Side chains at the interface between a nanobody and CutA

The target is the divalent-cation tolerance protein CutA from Alphaproteobacteria: MSDVSLIYTTWPDEKSARQAAAKLLEARMIACANLLPGGTSFFQWQGRVQAETEWVMILKTARGAACAEAVKALHPYEEPAILEWLVEPDGSSAGFLDWVRAETLR

The starting binder is this nanobody: QVQLVESGGGLVQAGGSLRLACIASGRTSSLRLVAWFRQAPGKEREFVAAIELRFDYTYYGESVKGRFTISRDNAKNTVYLQMNRLKPEDTAVYFCAAAVKMLPPFRSSEAYSFWGQGTQVTVSS

Predicted complex (target, then binder):
């Protein structure tokens, strides 16, 4: 049985994130997505601190590796942030984890 | 190698419209991102709009949202900037820029490798 993962992703705009979420749900790659209203990302780029408006989307899935590949294929960035966090089952809501497995492992 | 040529600039009264074109030539199939920047005298280059070429997502600077529209015509290797409801503060030299990758700092002029010569837009009050 696959462990449940959160996949942390960042997007240049709401539209690209929403369209990716819809496709991932249709393919049963995720059970749900949380799209957080735009924020500011800070990072070093070419020796200077840069700031950009980005949208954070957190994905819940029992198919973490497949989901990460699907995200990369849908993403406008060449090198998108795609970070997988494995969920610790014993400290998590068991019914919620079962729901995620049921939606993505069918 | 990519060359970019802008056209469509000119003098227009406030409230009017202009349509800029950026025509790309050379190895254009490698391009992933085309943007417009502008520069008024004594100011830094300002991001205006961009279109990414994998999915056609578009991006706009806050000062132009709702008034400007970026689009492309693949058959002509041309990206357009439709500028409506122009204001005197839109007066600037407008530059077309292009990149082979879209990365997070794509609103920074430093993200772009290819640049046109610029076209003057003057909006009279």
């Amino acid at each position: 049985m696959s462990d449940v993962s959160l996949i942390y992703t960042t997007w240049p705009d709401e539209k690209s994130a929403r369209q990716a979420a819809a496709k991932l749900l249709e393919a049963r790659m995720i059970a749900c997505a949380n799209l957080l209203p735009g924020g500011t990302s800070f990072f070093q780029w070419q020796g200077r601190v840069q700031a950009e408006t980005e949208w954070v989307m957190i994905l819940k899935t029992a198919r973490g590796a497949a989901c990460a590949e699907a995200v990369k294929a849908l993403h406008p960035y060449e090198e998108p942030a795609i970070l997988e966090w494995l969920v610790e089952p014993d400290g998590s809501s068991a019914g919620f984890l079962d729901w995620v497995r049921a939606e993505t492992l069918r | 190698q990519v060359q970019l040529v802008e056209s469509g600039g000119g003098l227009v009264q406030a409230g009017g419209s202009l349509r800029l074109a950026c025509i790309a030539s050379g190895r254009t199939s490698s391009l992933r991102l085309v943007a417009w920047f502008r520069q008024a005298p004594g100011k830094e280059r300002e991001f205006v709009a961009a279109i990414e070429l994998r999915f056609d997502y578009t991006y706009y600077g806050e000062s132009v949202k709702g008034r400007f529209t970026i689009s492309r015509d693949n058959a002509k290797n041309t990206v357009y900037l439709q500028m409506n409801r122009l204001k005197p503060e839109d007066t600037a030299v407008y530059f077309c820029a292009a990149a082979v990758k879209m990365l997070p700092p794509f609103r920074s002029s430093e993200a772009y490798s290819f640049w046109g010569q610029g076209t003057q837009v003057t909006v009279s009050s």

The site on CutA includes a loop running from H75 to E79, the helical residues just before it, and a stretch from P12 to Q19. Nearby strands present aromatic F43 and W45 and acidic E52 and E54. The nanobody meets this surface with its CDR2 and CDR3 loops. Residues are numbered sequentially along each chain, without an antibody numbering scheme.

Every structure and outcome here is computed, and none is measured. Each mutant is made from the best design so far and compared with it.

Q: In the binder's CDR2, Y59 rests against target P12 and D13 and hydrogen bonds to D13. What does Y59→N do?

A: Predicted affinity falls sharply, so tyrosine stays. The mutant cannot be placed reliably on the target, leaving its contacts unknown. Asparagine is probably too short to replace either the ring's packing or the hydroxyl's bond.

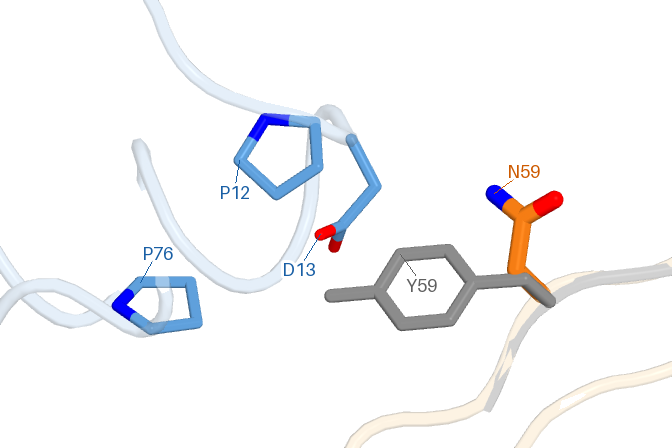
Y59→N is laid onto the earlier design's pose, with the old side chain gray, the new one orange and target P12, D13 and P76 blue. These views use one predicted model apiece and draw its polar contacts as dashes; a bond that most other predictions lack is treated as absent in the text.

Q: R54, also in CDR2, hydrogen bonds to the target backbone at A73 and H75. How does R54→K compare?

A: Computed binding is about the same, and arginine is retained. Lysine bonds to the same two residues, suggesting that either long, positive side chain can serve these backbone carbonyls.

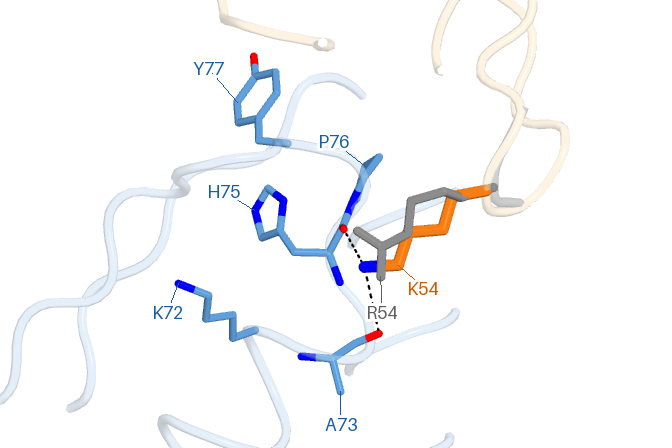
R54→K is shown with target K72, A73, H75, P76 and Y77.

Q: In the binder's CDR3, P104 lies against target F43 and Y77. What happens with P104→F?

A: Predicted affinity rises, and the substitution is carried forward. Phenylalanine keeps both aromatic neighbours and also reaches target E52 and E54. The larger ring probably covers surface that proline leaves open.

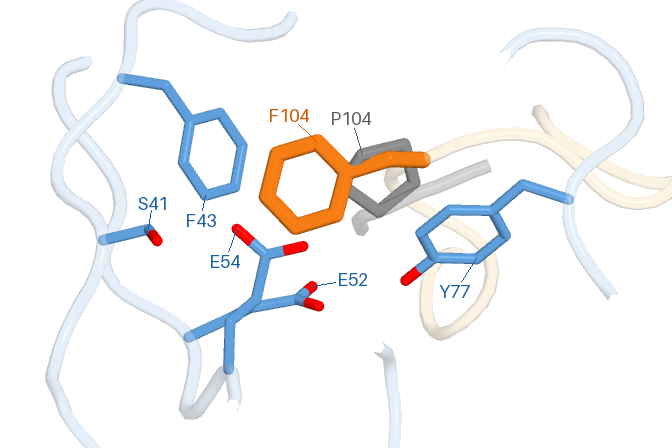
P104→F appears among target S41, F43, E52, E54 and Y77.

Q: In this design, S108 in CDR3 hydrogen bonds to target W45. What is the effect of S108→V?

A: Predicted affinity hardly moves, and serine remains. Valine sits against W45 without the hydrogen bond, so nonpolar contact may make up for the polar one it replaces.

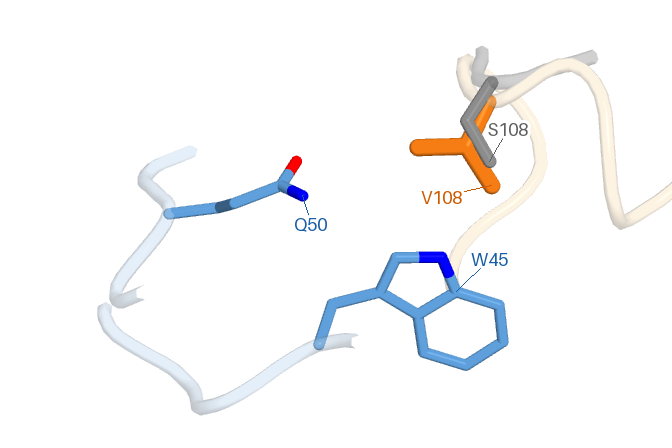
S108→V is drawn beside target W45 and Q50.

Q: M102 in CDR3 touches target P12, P76 and Y77, and its backbone hydrogen bonds to that of E78. What about M102→L?

A: Computed binding goes down steeply, and methionine is kept. Leucine preserves the backbone bond and the contacts with P76 and Y77, but loses P12. Although both residues are hydrophobic, this spot seems to need the reach and flexibility of an unbranched chain.

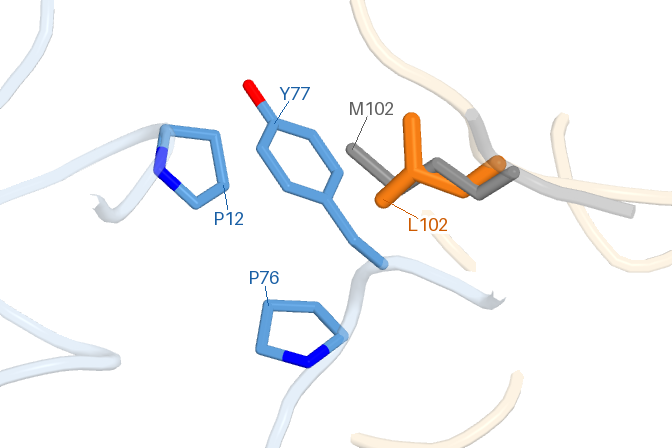
M102→L is shown with target P12, P76 and Y77.

Q: Y57 in CDR2 lies across target K15, S16, Q19 and P76, with a hydrogen bond to Q19. How does Y57→N fare?

A: This substitution is expected to reduce affinity and is dropped. Asparagine gives up all those contacts and touches only target D13. A small polar group apparently cannot bridge the helix and P76.

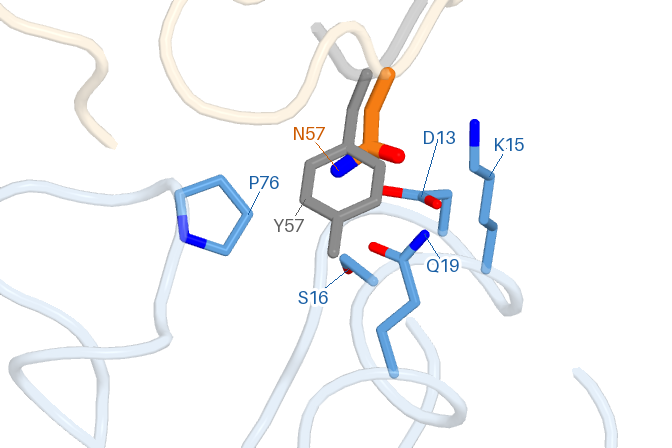
Y57→N appears with target D13, K15, S16, Q19 and P76.

Q: Binder R54 now hydrogen bonds to the target backbone at A73 alone. What comes of R54→V?

A: Predicted affinity is lower, so arginine stays. Valine makes no lasting contact with CutA. Taken with the lysine mutant, this suggests that the position benefits from a long side chain ending in a hydrogen bond donor.

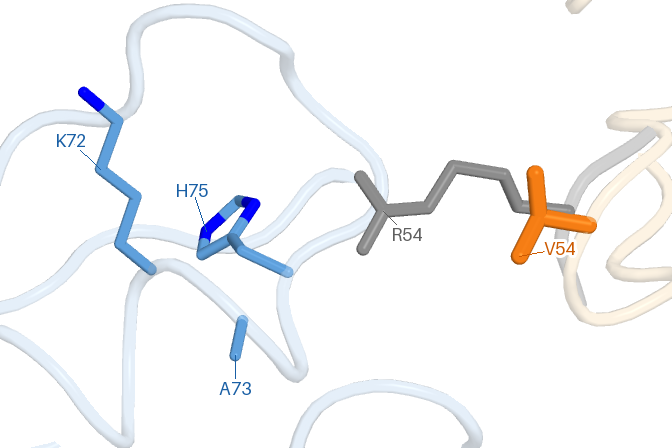
R54→V is drawn near target K72, A73 and H75.

Q: Binder F104 contacts target F43, E52, E54 and Y77. What does adding a hydroxyl through F104→Y do?

A: Computed binding goes down, and phenylalanine keeps its place. Tyrosine has the same neighbours, while binder L103 loses its contact with target E79. The hydroxyl gains no hydrogen bond to the target, so it may be costly to bury or may nudge the loop aside.

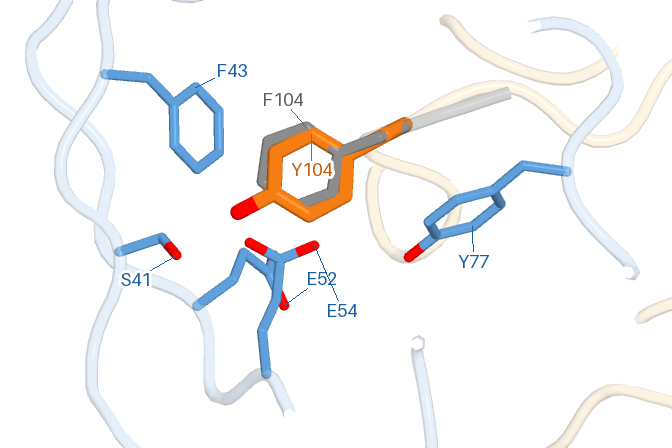
F104→Y is shown among target S41, F43, E52, E54 and Y77.

Q: A111 in CDR3 has no consistent contact with the target. Does A111→Q change anything?

A: Predicted affinity is higher, making this mutant the best design so far. Glutamine reaches target W45, and binder S108 now also packs against that residue. Fuller coverage of the broad tryptophan ring is the likely benefit.

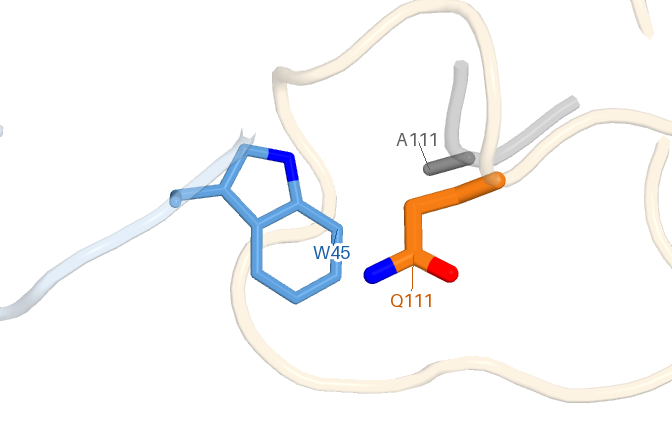
A111→Q is drawn beside target W45.

Q: T58 in CDR2 makes no persistent contact with CutA. What is the result of T58→L?

A: Computed binding holds roughly level, and threonine is retained. Leucine does not engage the target either, presumably because this side chain points away from the surface that its neighbours touch.

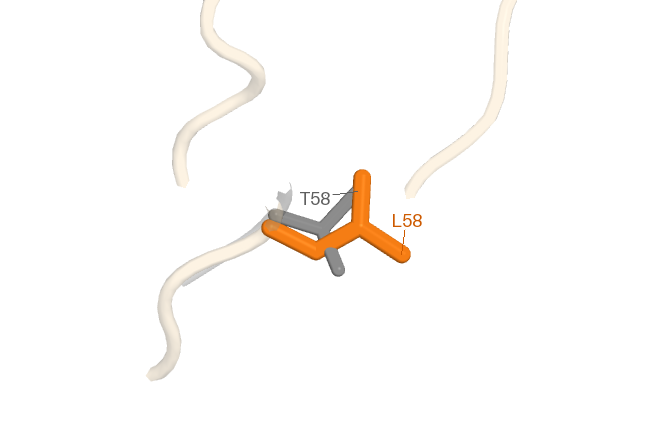
T58→L is shown with no target residue close enough to draw.

Q: F106 in CDR3 nestles against target P12 and Y77. How does the design respond to F106→R?

A: Predicted affinity falls a long way, and the mutant is set aside. Arginine still touches P12, forms a salt bridge with target E52, and hydrogen bonds to Y77 and the backbone of target P12 and T53. Elsewhere, binder R32 gains a salt bridge to target E78, and the backbone of binder F104 bonds to Y77. However, binder L103 shifts from target E79 to W45, and binder S108 and Q111 stop packing against W45. The new polar bonds probably cannot repay the cost of burying a charge, losing the ring and rearranging the loop.

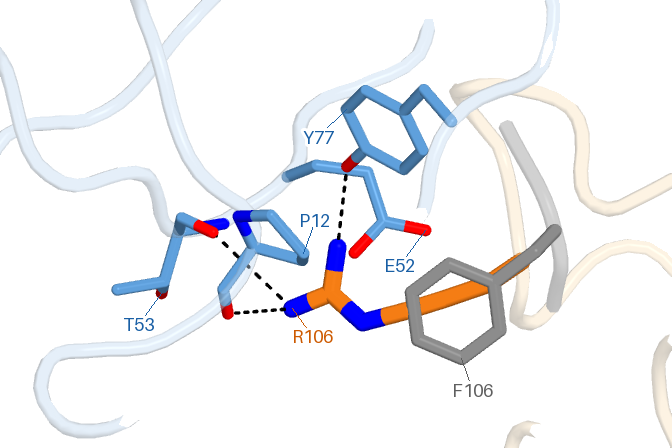
F106→R appears with target P12, E52, T53 and Y77.

Q: S109 in CDR3 has no regular partner on the target. What happens with S109→P?

A: There is little change in predicted affinity, and serine stays. Proline also finds no partner, and the loop seems to accommodate its more restricted backbone.

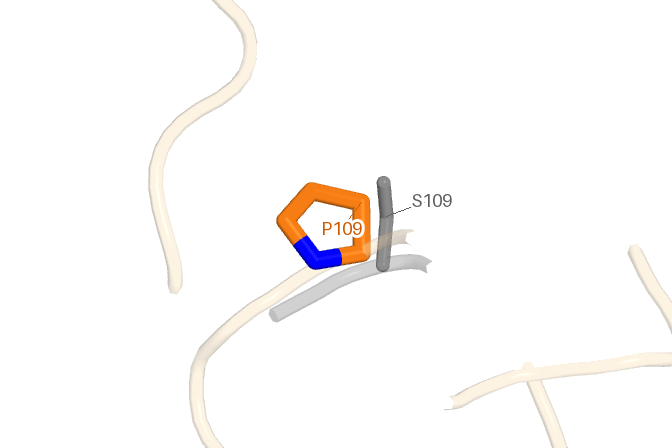
S109→P is shown without target residues, as none lies near enough.

Q: Binder Y57 still touches target K15, S16, Q19 and P76 and hydrogen bonds to Q19. What does Y57→L do?

A: Computed binding is essentially unchanged, and tyrosine remains. Leucine loses Q19 but keeps K15, S16 and P76, while binder F55 picks up target H75. Set beside the asparagine mutant, this suggests that hydrophobic bulk matters more here than the hydrogen bond.

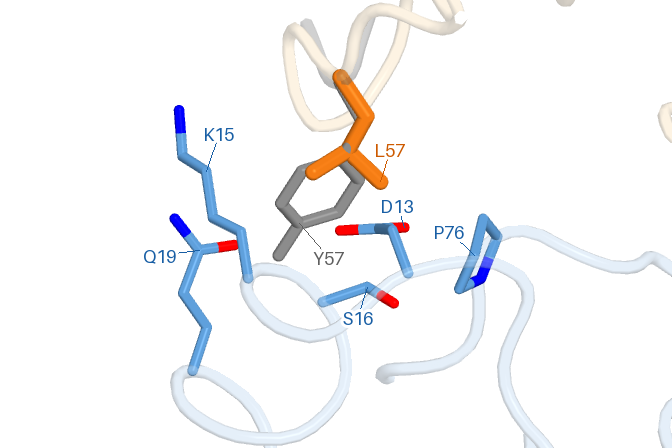
Y57→L is drawn with target D13, K15, S16, Q19 and P76.

Q: P105 in CDR3 fits against target F43, W45 and E52. How does P105→H turn out?

A: It is expected to reduce affinity greatly, so proline is kept. Histidine touches only W45. Binder F104 also loses target E52 and E54, and binder S108 loses its hydrogen bond to W45. Proline's compact, rigid ring probably both fits the surface and holds its neighbours in position.

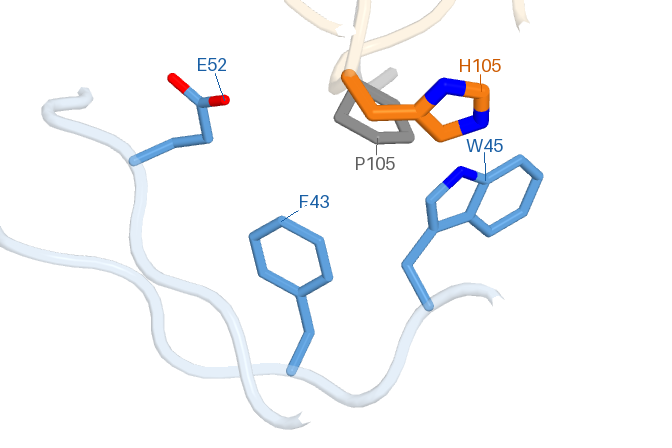
P105→H appears beside target F43, W45 and E52.

Q: Binder S108 now both hydrogen bonds to target W45 and rests against it. What follows from S108→P?

A: Predicted affinity stays about where it is, and the substitution is not adopted. Proline keeps the packing without the bond. As with valine, a small nonpolar group next to W45 seems sufficient.

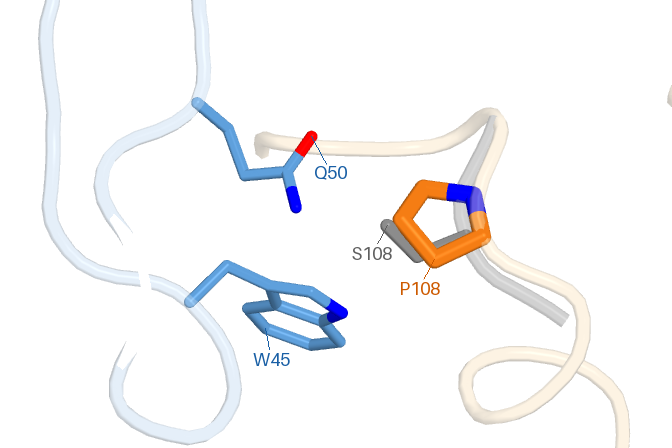
S108→P is shown with target W45 and Q50.

Q: E110 in CDR3 hydrogen bonds to target W45 and touches Q46. What is the effect of E110→T?

A: Computed binding is much the same, and glutamate stays. Threonine keeps the Q46 contact but loses the bond, which may be worth little at an edge where water can take its place.

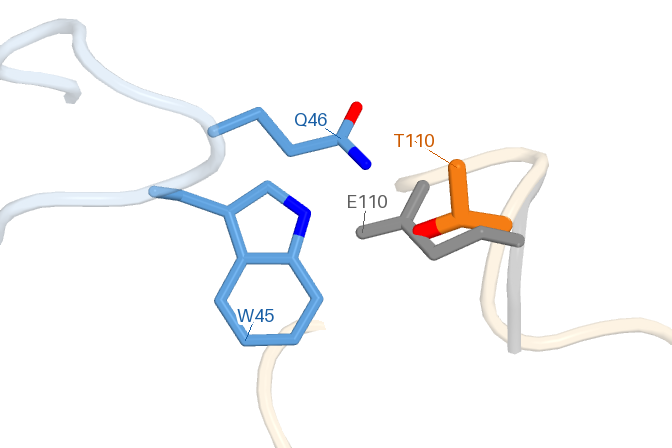
E110→T is drawn beside target W45 and Q46.

The best design overall carries P104→F and A111→Q, and its predicted affinity is far higher than that of the starting nanobody. Its interface is modelled with confidence, although real binding remains untested.

Its sequence is: QVQLVESGGGLVQAGGSLRLACIASGRTSSLRLVAWFRQAPGKEREFVAAIELRFDYTYYGESVKGRFTISRDNAKNTVYLQMNRLKPEDTAVYFCAAAVKMLFPFRSSEQYSFWGQGTQVTVSS

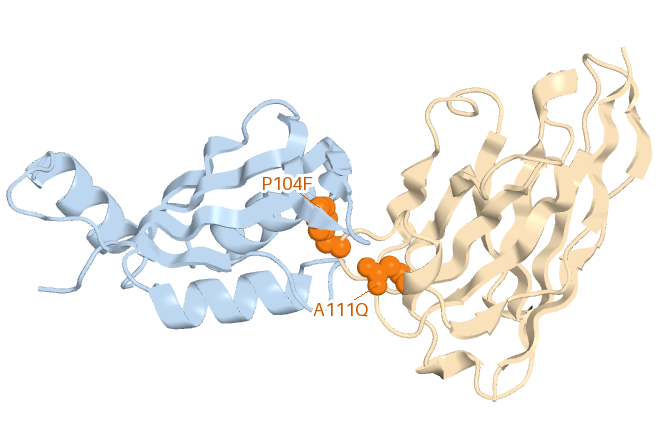
The whole final complex shows CutA in pale blue and the nanobody in pale orange, with the side chains from P104→F and A111→Q as orange spheres.

The predictions favor a binder that lays a closely fitted, hydrophobic CDR3 over target P12, F43, P76 and Y77. On the binder, that means a long, flexible methionine at 102, phenylalanine at 104 and 106, and a rigid proline at 105. Glutamine at 111 extends the interface over target W45.

In CDR2, they favor tyrosine at 59 and a bulky side chain such as tyrosine or leucine at 57. Arginine or lysine suits position 54, although its contact with the target backbone does not persist in the final model. Binder positions 58, 108, 109 and 110 tolerate the substitutions tried.

The changes to avoid, by these predictions, are shrinking binder 57 or 59 to asparagine, shortening 54 to valine, and disturbing the CDR3 core with a branch at 102, a hydroxyl at 104, histidine at 105 or arginine at 106. In that core, a good nonpolar fit appears to count for more than extra hydrogen bonds and salt bridges.